Student: The target is single-stranded DNA-binding protein from Pseudomonadota: MSVNKAILVGNLGADPEIRYMPSGDAIASIRLATTDRYRDKQSGEMKEITEWHRVSFFGRLAEVVKEYTRKGSQVYVEGKIRTRKWQAQDGSDRYSTEIAALTLQLLGGRPSGDRGDSRNERGSQQTGSRHSMGENEIPDDDIPF
The starting minibinder is: SKEAEMMEFLMGFSDGVLEVFAEEFKKKGPEIGKAFEKWLEALKKLRRGDPEAAEEVRKAFKKFWKAAQ

The predicted pose of the binder on its target:
């Protein structure tokens, strides 16, 4: 008997990517940031470590992600850890760890929908990140895959 | 095409995540589940460097796409 479970609370780094299969089933993917803060023993300063997780959703959970989450939304996720081995262009082995979600809970700060209305209506208060809307890639800072 | 866009989207997931999706498709029906699994097995061959797998991947996805209609 073994256990494969990841439990994460974090914020979406970008709007979710979602597609509907011809069957009608939704599939969604998010980039979830978790930030750990600690005090550095030597300097006494507060330090942060941010980890990025790719989390995938199928069916009903994917629809909840579509309807109720956006960049910055805080969520609780439970899922299975799945690692992909792939080879980089330089020939080295690389590993990407993904989470296949089983549980999703919407958390924190703003009611669903309200964020979309107030923030998007006022427009252009976002800082710089919207300029990184390149082709099929996310900006390469902090991307583990 | 929508078929091609969907295949590109799904190819962005790891083998392990796609295996989870395959289990979900099997719950929907044996035909769609089997078609997806055949596509995933072809994709695994392609990812391991089999030069003939690219056509197998496209053919298997077309069957999955039709079964999912």
């Amino acid at each position: 008997m073994s256990v494969n479970k990841a439990i994460l609370v974090g914020n979406l780094g970008a709007d979710p990517e979602i597609r509907y299969m011809p069957s009608g089933d939704a599939i969604a993917s998010i980039r979830l940031a978790t930030t750990d803060r600690y005090r550095d023993k030597q300097s006494g300063e507060m330090k942060e470590i941010t980890e990025w997780h790719r989390v995938s959703f199928f069916g009903r959970l994917a629809e909840v992600v579509k309807e109720y989450t956006r960049k910055g939304s805080q969520v609780y996720v439970e899922g299975k850890i799945r690692t992909r081995k792939w080879q980089a262009q330089d020939g080295s082995d690389r590993y990407s760890t993904e989470i296949a979600a089983l549980t999703l809970q919407l958390l924190g700060g703003r009611p669903s929908g309200d964020r979309g209305d107030s923030r998007n209506e006022r427009g252009s208060q976002q800082t710089g990140s919207r300029h990184s809307m390149g082709e099929n890639e996310i900006p390469d800072d902090d991307i583990p895959f | 095409s929508k078929e091609a866009e969907m295949m590109e989207f799904l190819m962005g997931f790891s083998d392990g995540v796609l295996e989870v999706f395959a289990e979900e498709f099997k719950k929907k029906g044996p035909e769609i589940g089997k078609a997806f699994e055949k596509w995933l097995e072809a994709l695994k061959k392609l990812r391991r460097g089999d030069p003939e797998a690219a056509e197998e991947v496209r053919k298997a996805f077309k069957k999955f796409w039709k079964a999912a209609q």

Tutor: All structures and shifts in binding here are computed, not measured.

Student: Is M11F+E24I+A68F likely to make the binder stickier? Its M11 grazes the target's R84, E24 rests on F58, and A68 meets P22 and hydrogen-bonds to S23, backbone to backbone.

Tutor: No, likely less sticky, so the start remains the working design. No reliable pose emerges, and the three changes can't be judged separately.

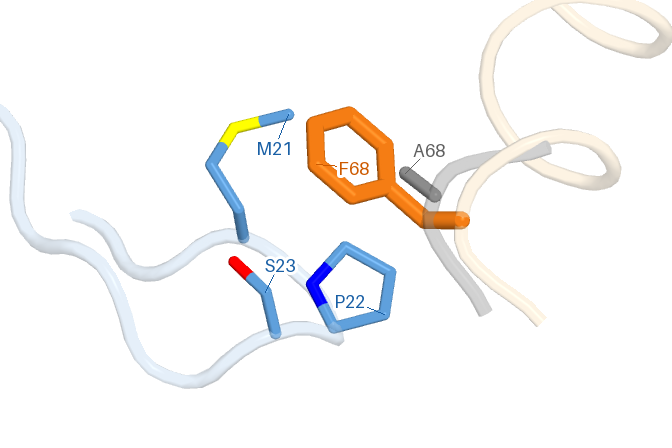
A68F near the target's M21, P22 and S23, with the old side chain gray, the new orange and target residues blue. These views use one predicted model apiece and draw its polar contacts as dashes; some don't hold up in repeat predictions, and the text doesn't count them.

Student: Should I expect V17Y to boost binding? V17 lies against the target's R82 and E98.

Tutor: No, expect a decline. The mutant's placement is uncertain; tyrosine may be too bulky for valine's space.

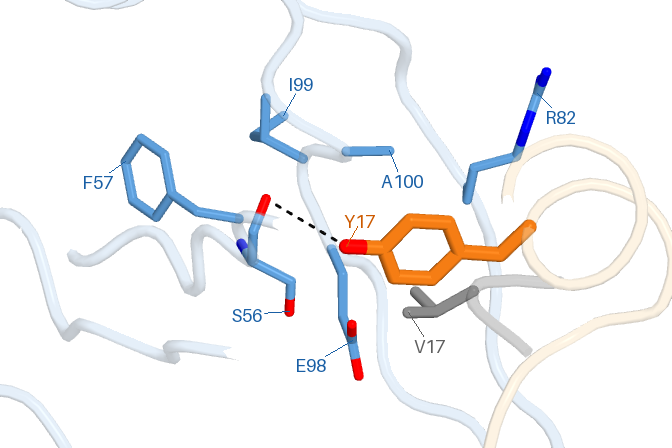
V17Y with the target's R82, E98 and A100.

Student: Would F13L hurt the binder's grip? The loop residue F13 covers the target's I27, S29 and S56.

Tutor: No, predicted binding holds steady. Leucine only brushes the target's R54, S56 and E98, but the binder's M6 and F9 gain contacts, perhaps compensating. F13 stays.

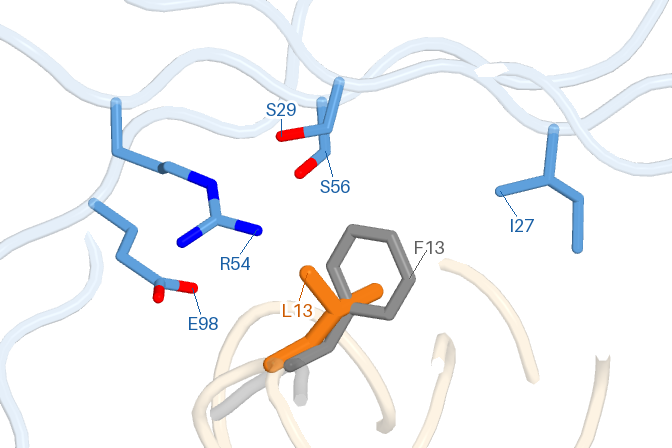
F13L with the target's I27, S29, R54, S56 and E98.

Student: How does R47K alter recognition? R47, in the third helix, leans on the target's R84, positive against positive.

Tutor: Predicted recognition is unchanged, and R47 stays. Lysine loses the packing but keeps the like charge nearby, suggesting that packing matters little.

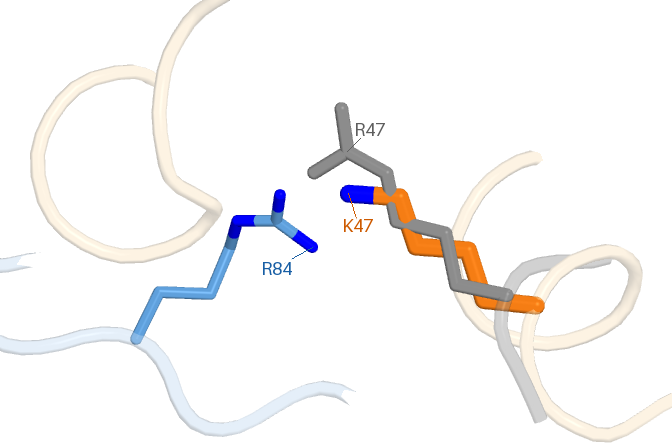
R47K beside the target's R84.

Student: Estimate whether S14D improves, impairs or maintains binding. S14 touches the target's R84 and hydrogen-bonds to E98.

Tutor: It likely maintains it, and isn't kept. Aspartate touches both but loses the hydrogen bonds. Attraction to the target's R84, or new contacts from the binder's M6 and F9, may offset repulsion from E98.

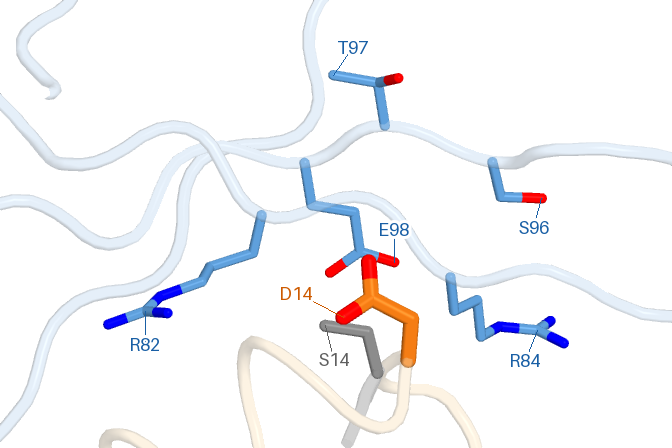
S14D with the target's R82, R84 and E98.

Student: Can you tell me whether F9I improves or worsens binding? F9, in the first helix, spans the target's E17, R19 and I27.

Tutor: It is predicted to worsen it, with no dependable pose. A branched side chain probably can't cover those strands as a flat ring does.

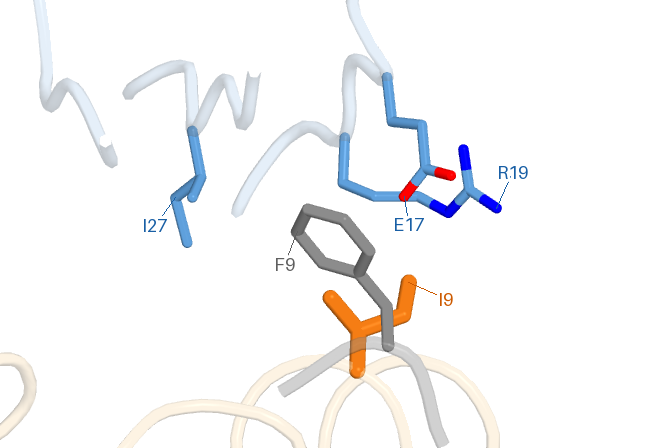
F9I with the target's E17, R19 and I27.

Student: Is V20E likely to make the binder stickier? V20, in the second helix, touches the target's A100.

Tutor: Yes, likely much stickier, and this becomes the working design. Glutamate keeps that contact and forms salt bridges with the target's K80 and R82, probably supplying a countercharge valine couldn't. The binder's M6 and F9 also gain contacts.

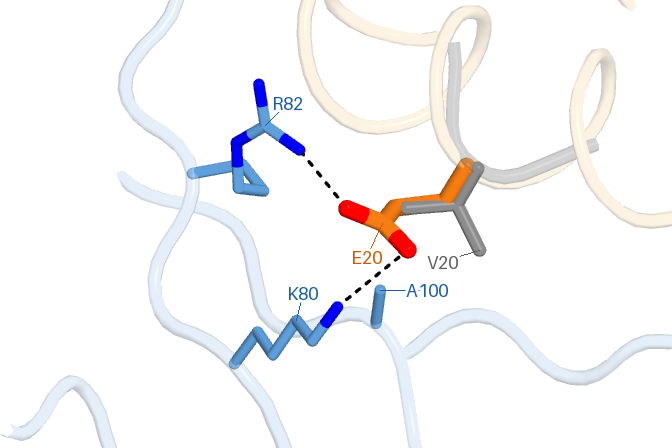
V20E with the target's K80, R82 and A100.

Student: Should I expect K63R to boost binding? K63, in the fourth helix, has no lasting target contact.

Tutor: No, expect no change. Arginine finds no partner either and preserves the charge. K63 stays.

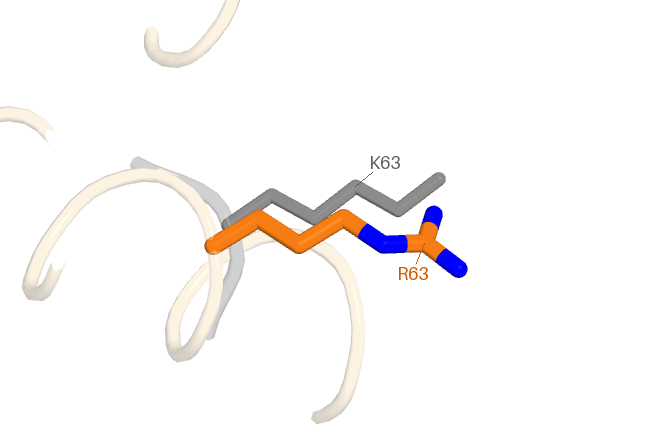
K63R, with no target residue close enough to draw.

Student: Would F13N+E20L+F25R hurt the grip? F13 now also touches the target's R54, E20 bridges to K80 and R82, and F25 lies against M21 and F58.

Tutor: Yes, predicted binding weakens greatly, with no trustworthy pose. Two rings and the salt-bridging acid vanish together, so any could be responsible.

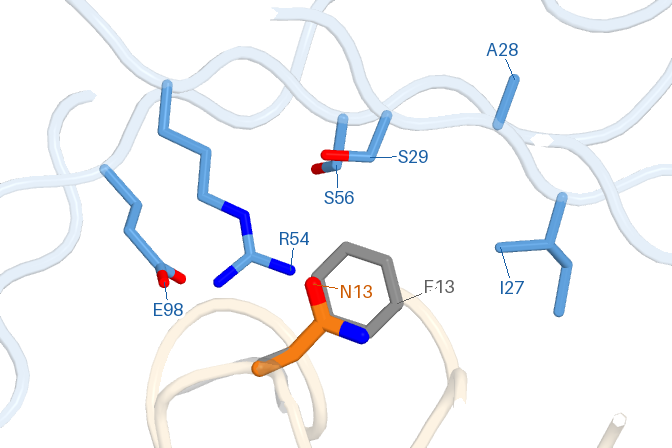
F13N, laid onto the earlier design's pose, with the target's I27, S29, R54 and S56.

Student: How does K2P alter recognition? K2 makes no steady contact with the target.

Tutor: Modelled recognition is unchanged, and K2 stays. Proline makes no steady contact either, and is probably tolerated because it sits at the helix's start.

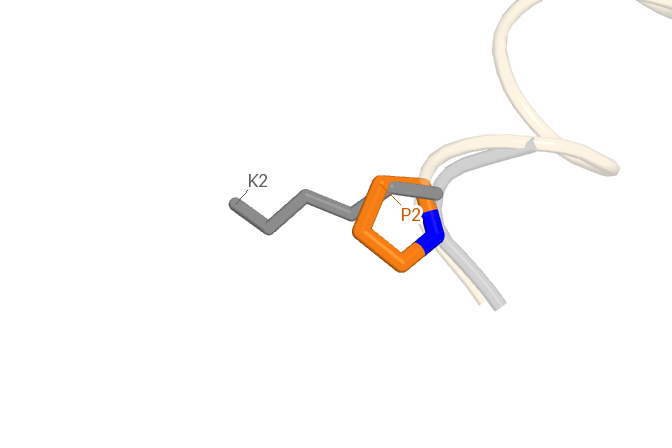
K2P, with no target residue within drawing range.

Student: Estimate what G16D+K28H+R47E does to binding. G16's backbone hydrogen-bonds to the target's R82, K28 forms a salt bridge with D25, and R47 adjoins R84.

Tutor: It likely impairs it severely, leaving the pose unresolved. Crowding at the glycine or losing the salt bridge could outweigh any gain from an acid near the target's R84, but none is tested alone.

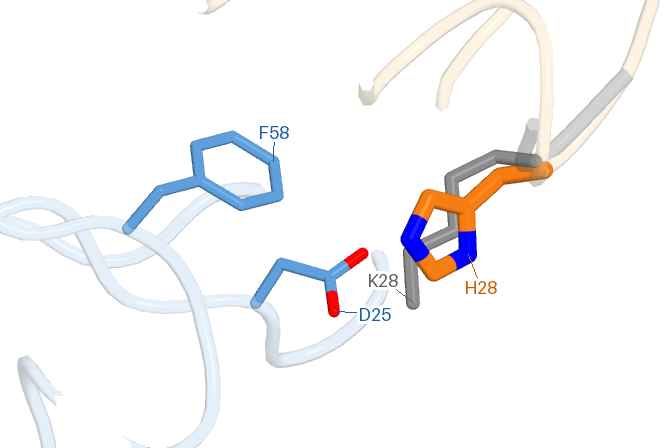
K28H, laid onto the earlier design's pose, with the target's D25 and F58.

Student: Does A68L improve or worsen binding? A68 sits at the target's loop, touching P22 and hydrogen-bonding to S23.

Tutor: It worsens predicted binding. Leucine reaches the target's M21 and P22, but the backbone bond disappears, and the binder's M6 and F9 lose contacts. Extra bulk may nudge the binder out of position.

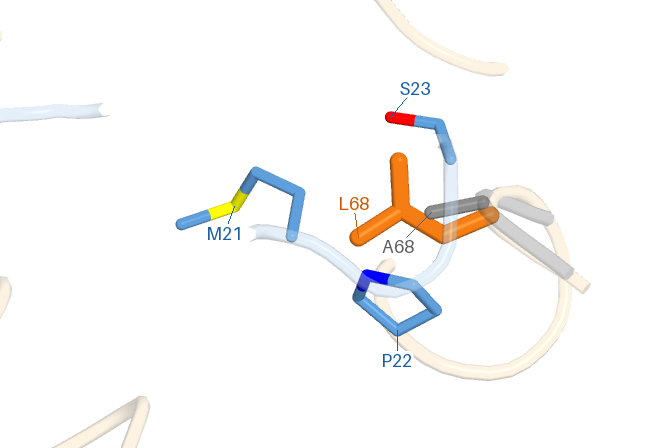
A68L with the target's M21, P22 and S23.

Student: Is E20K+F25L+R47Y likely to make it stickier? E20 pairs with the target's K80 and R82, F25 meets M21 and F58, and R47 meets R84.

Tutor: No, likely far less sticky, and no convincing pose appears. Lysine facing two positive target residues is a plausible cause, though the other changes may contribute.

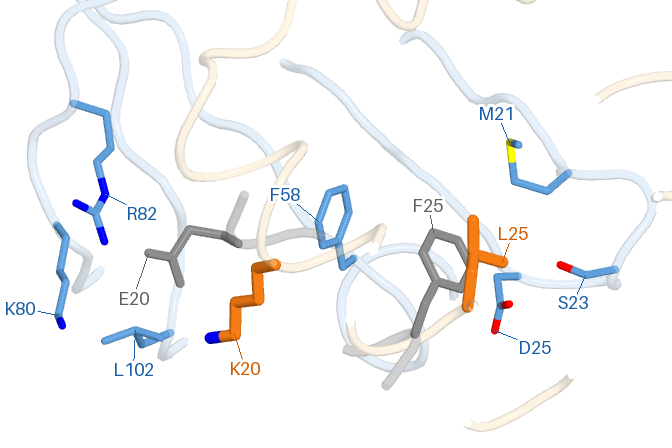
E20K and F25L with the target's M21, F58, K80 and R82.

Student: Should I expect a boost from M11L+E24D+Q69H? M11 now lacks steady contact, E24 rests on the target's F58, and Q69 on P22.

Tutor: No, expect a steep decline, with the placement uncertain. The shorter aspartate might fall short of the target's F58, but its effect isn't isolated.

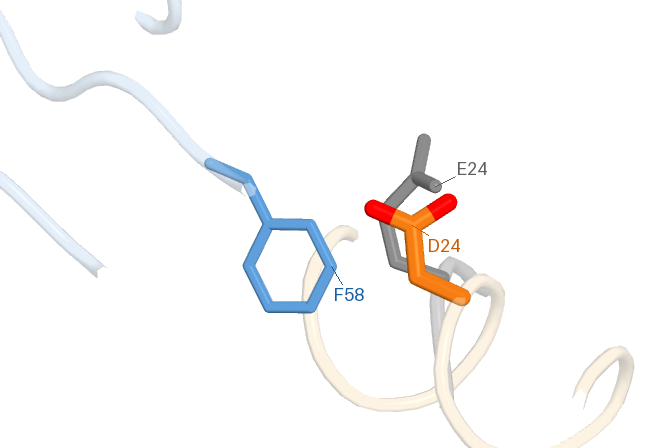
E24D beside the target's F58.

Student: Would F13L hurt the grip now that the binder carries E20? F13 covers the target's I27, S29, R54 and S56.

Tutor: Yes, this time predicted binding weakens. Leucine again only skims the target's R54, S56 and E98, and the binder's V17 loses the target's R82. Contacts gained by the binder's M6 and F21 apparently don't compensate, so a neutral change needn't stay neutral in another design.

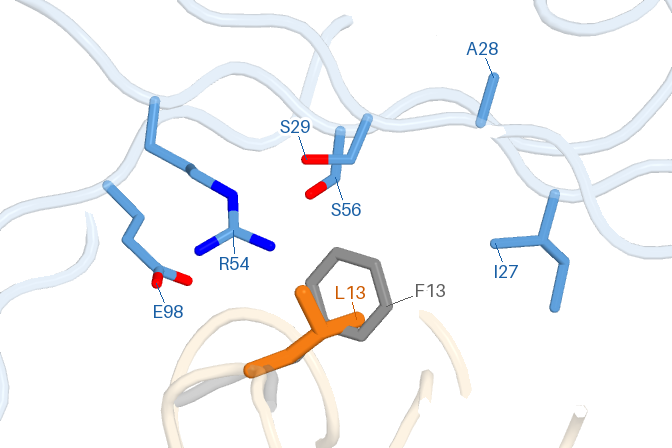
F13L with the target's I27, S29, R54 and S56.

Student: How does F9Y alter recognition? F9 now contacts the target's E17, R19, I27, A28 and S29.

Tutor: Predicted recognition worsens. Tyrosine keeps the target's R19 and I27 and adds M21, but loses the rest. The hydroxyl may force the ring to shift, so being aromatic seems insufficient.

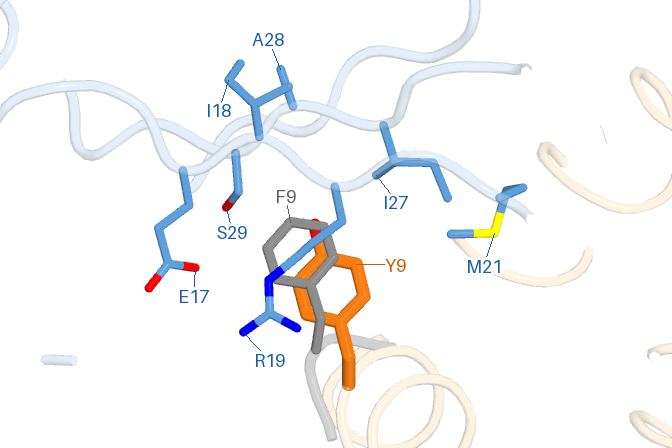
F9Y with the target's E17, R19, M21, I27, A28 and S29.

Student: Estimate how F13K affects binding. It replaces the ring lying over the target's I27, S29, R54 and S56.

Tutor: It likely impairs it greatly. Lysine hydrogen-bonds to the target's S29, but the packing goes, as does the backbone bond from the binder's G12 to the target's R54. A positive charge probably suits that arginine's neighbourhood poorly.

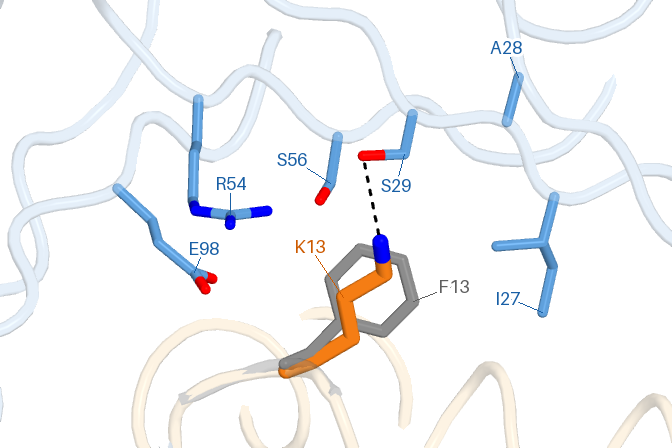
F13K with the target's I27, S29, R54 and S56.

Student: Does A4E+K59R+F64V improve or worsen binding? A4 and K59 have no steady contacts, while F64 touches the target's M21.

Tutor: It improves predicted binding and becomes the working design. E4 and R59 still lack partners, and V64 only grazes the target's M21. The binder's L10 and F25 gain the target's I27, and A68 gains M21, while F9 loses S29. The smaller valine may let the helices settle closer, but no single change can take the credit.

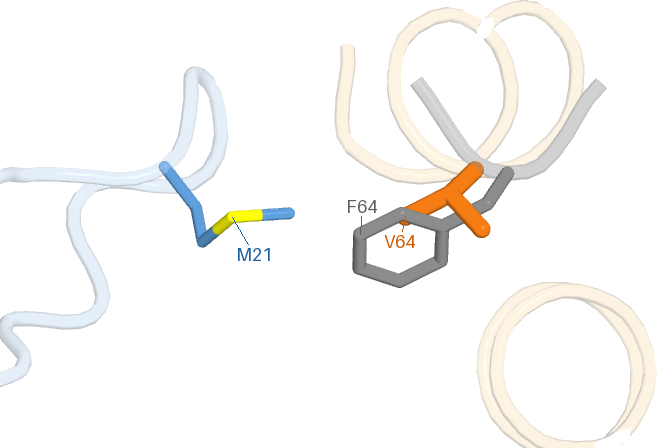
F64V beside the target's M21.

Student: Is F13Q likely to make this design stickier? F13 still covers the target's I27, S29, R54 and S56.

Tutor: No, likely far less sticky. Glutamine offers a hydrogen bond to the target's S56, which apparently can't replace the ring's broad packing.

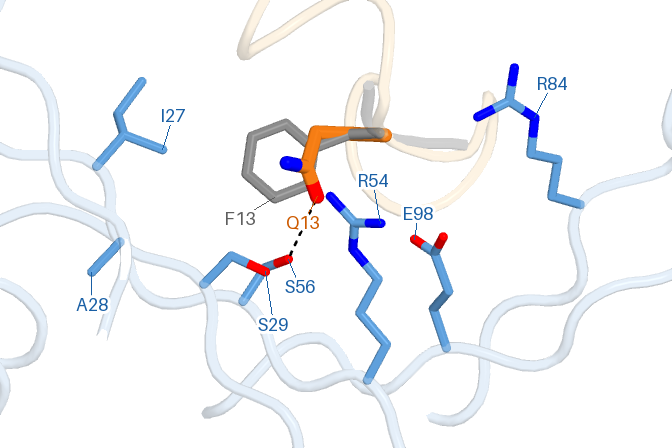
F13Q with the target's I27, S29, R54 and S56.

Student: Which design comes out best?

Tutor: The one carrying A4E+V20E+K59R+F64V, with a confidently modelled interface and far better predicted binding than the start: SKEEEMMEFLMGFSDGVLEEFAEEFKKKGPEIGKAFEKWLEALKKLRRGDPEAAEEVRRAFKKVWKAAQ

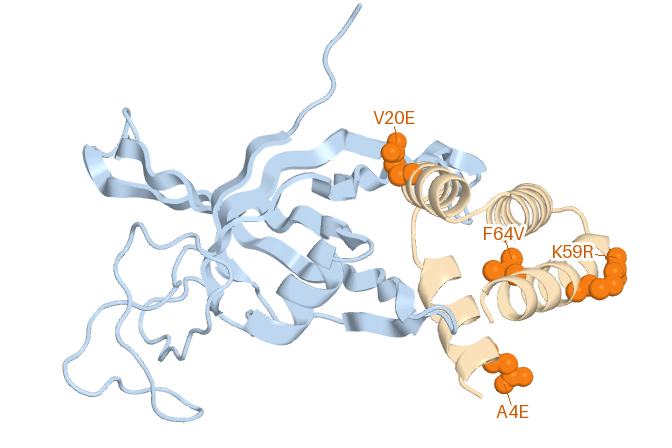
The final complex, with the target pale blue, the binder pale orange and side chains that differ from the start as orange spheres.

Student: What does this target want from a binder?

Tutor: The predictions favor phenylalanines at binder positions 9 and 13, lying across the target's strands around I27, and glutamate at 20, pairing with the target's K80 and R82. That acid is the clearest single gain.

The modelled interface also uses the binder's F21 and F25 against the target's I27 and F58, and the binder's M6 against the target's R19 to M21. Salt bridges join binder E19 to target R82 and binder K28 to target D25. None of these binder residues is tested alone.

The predictions favor small side chains at binder positions 17 and 68, the latter preserving a backbone bond to the target's S23. They disfavor polar or charged residues at binder position 13, and isoleucine or tyrosine at 9.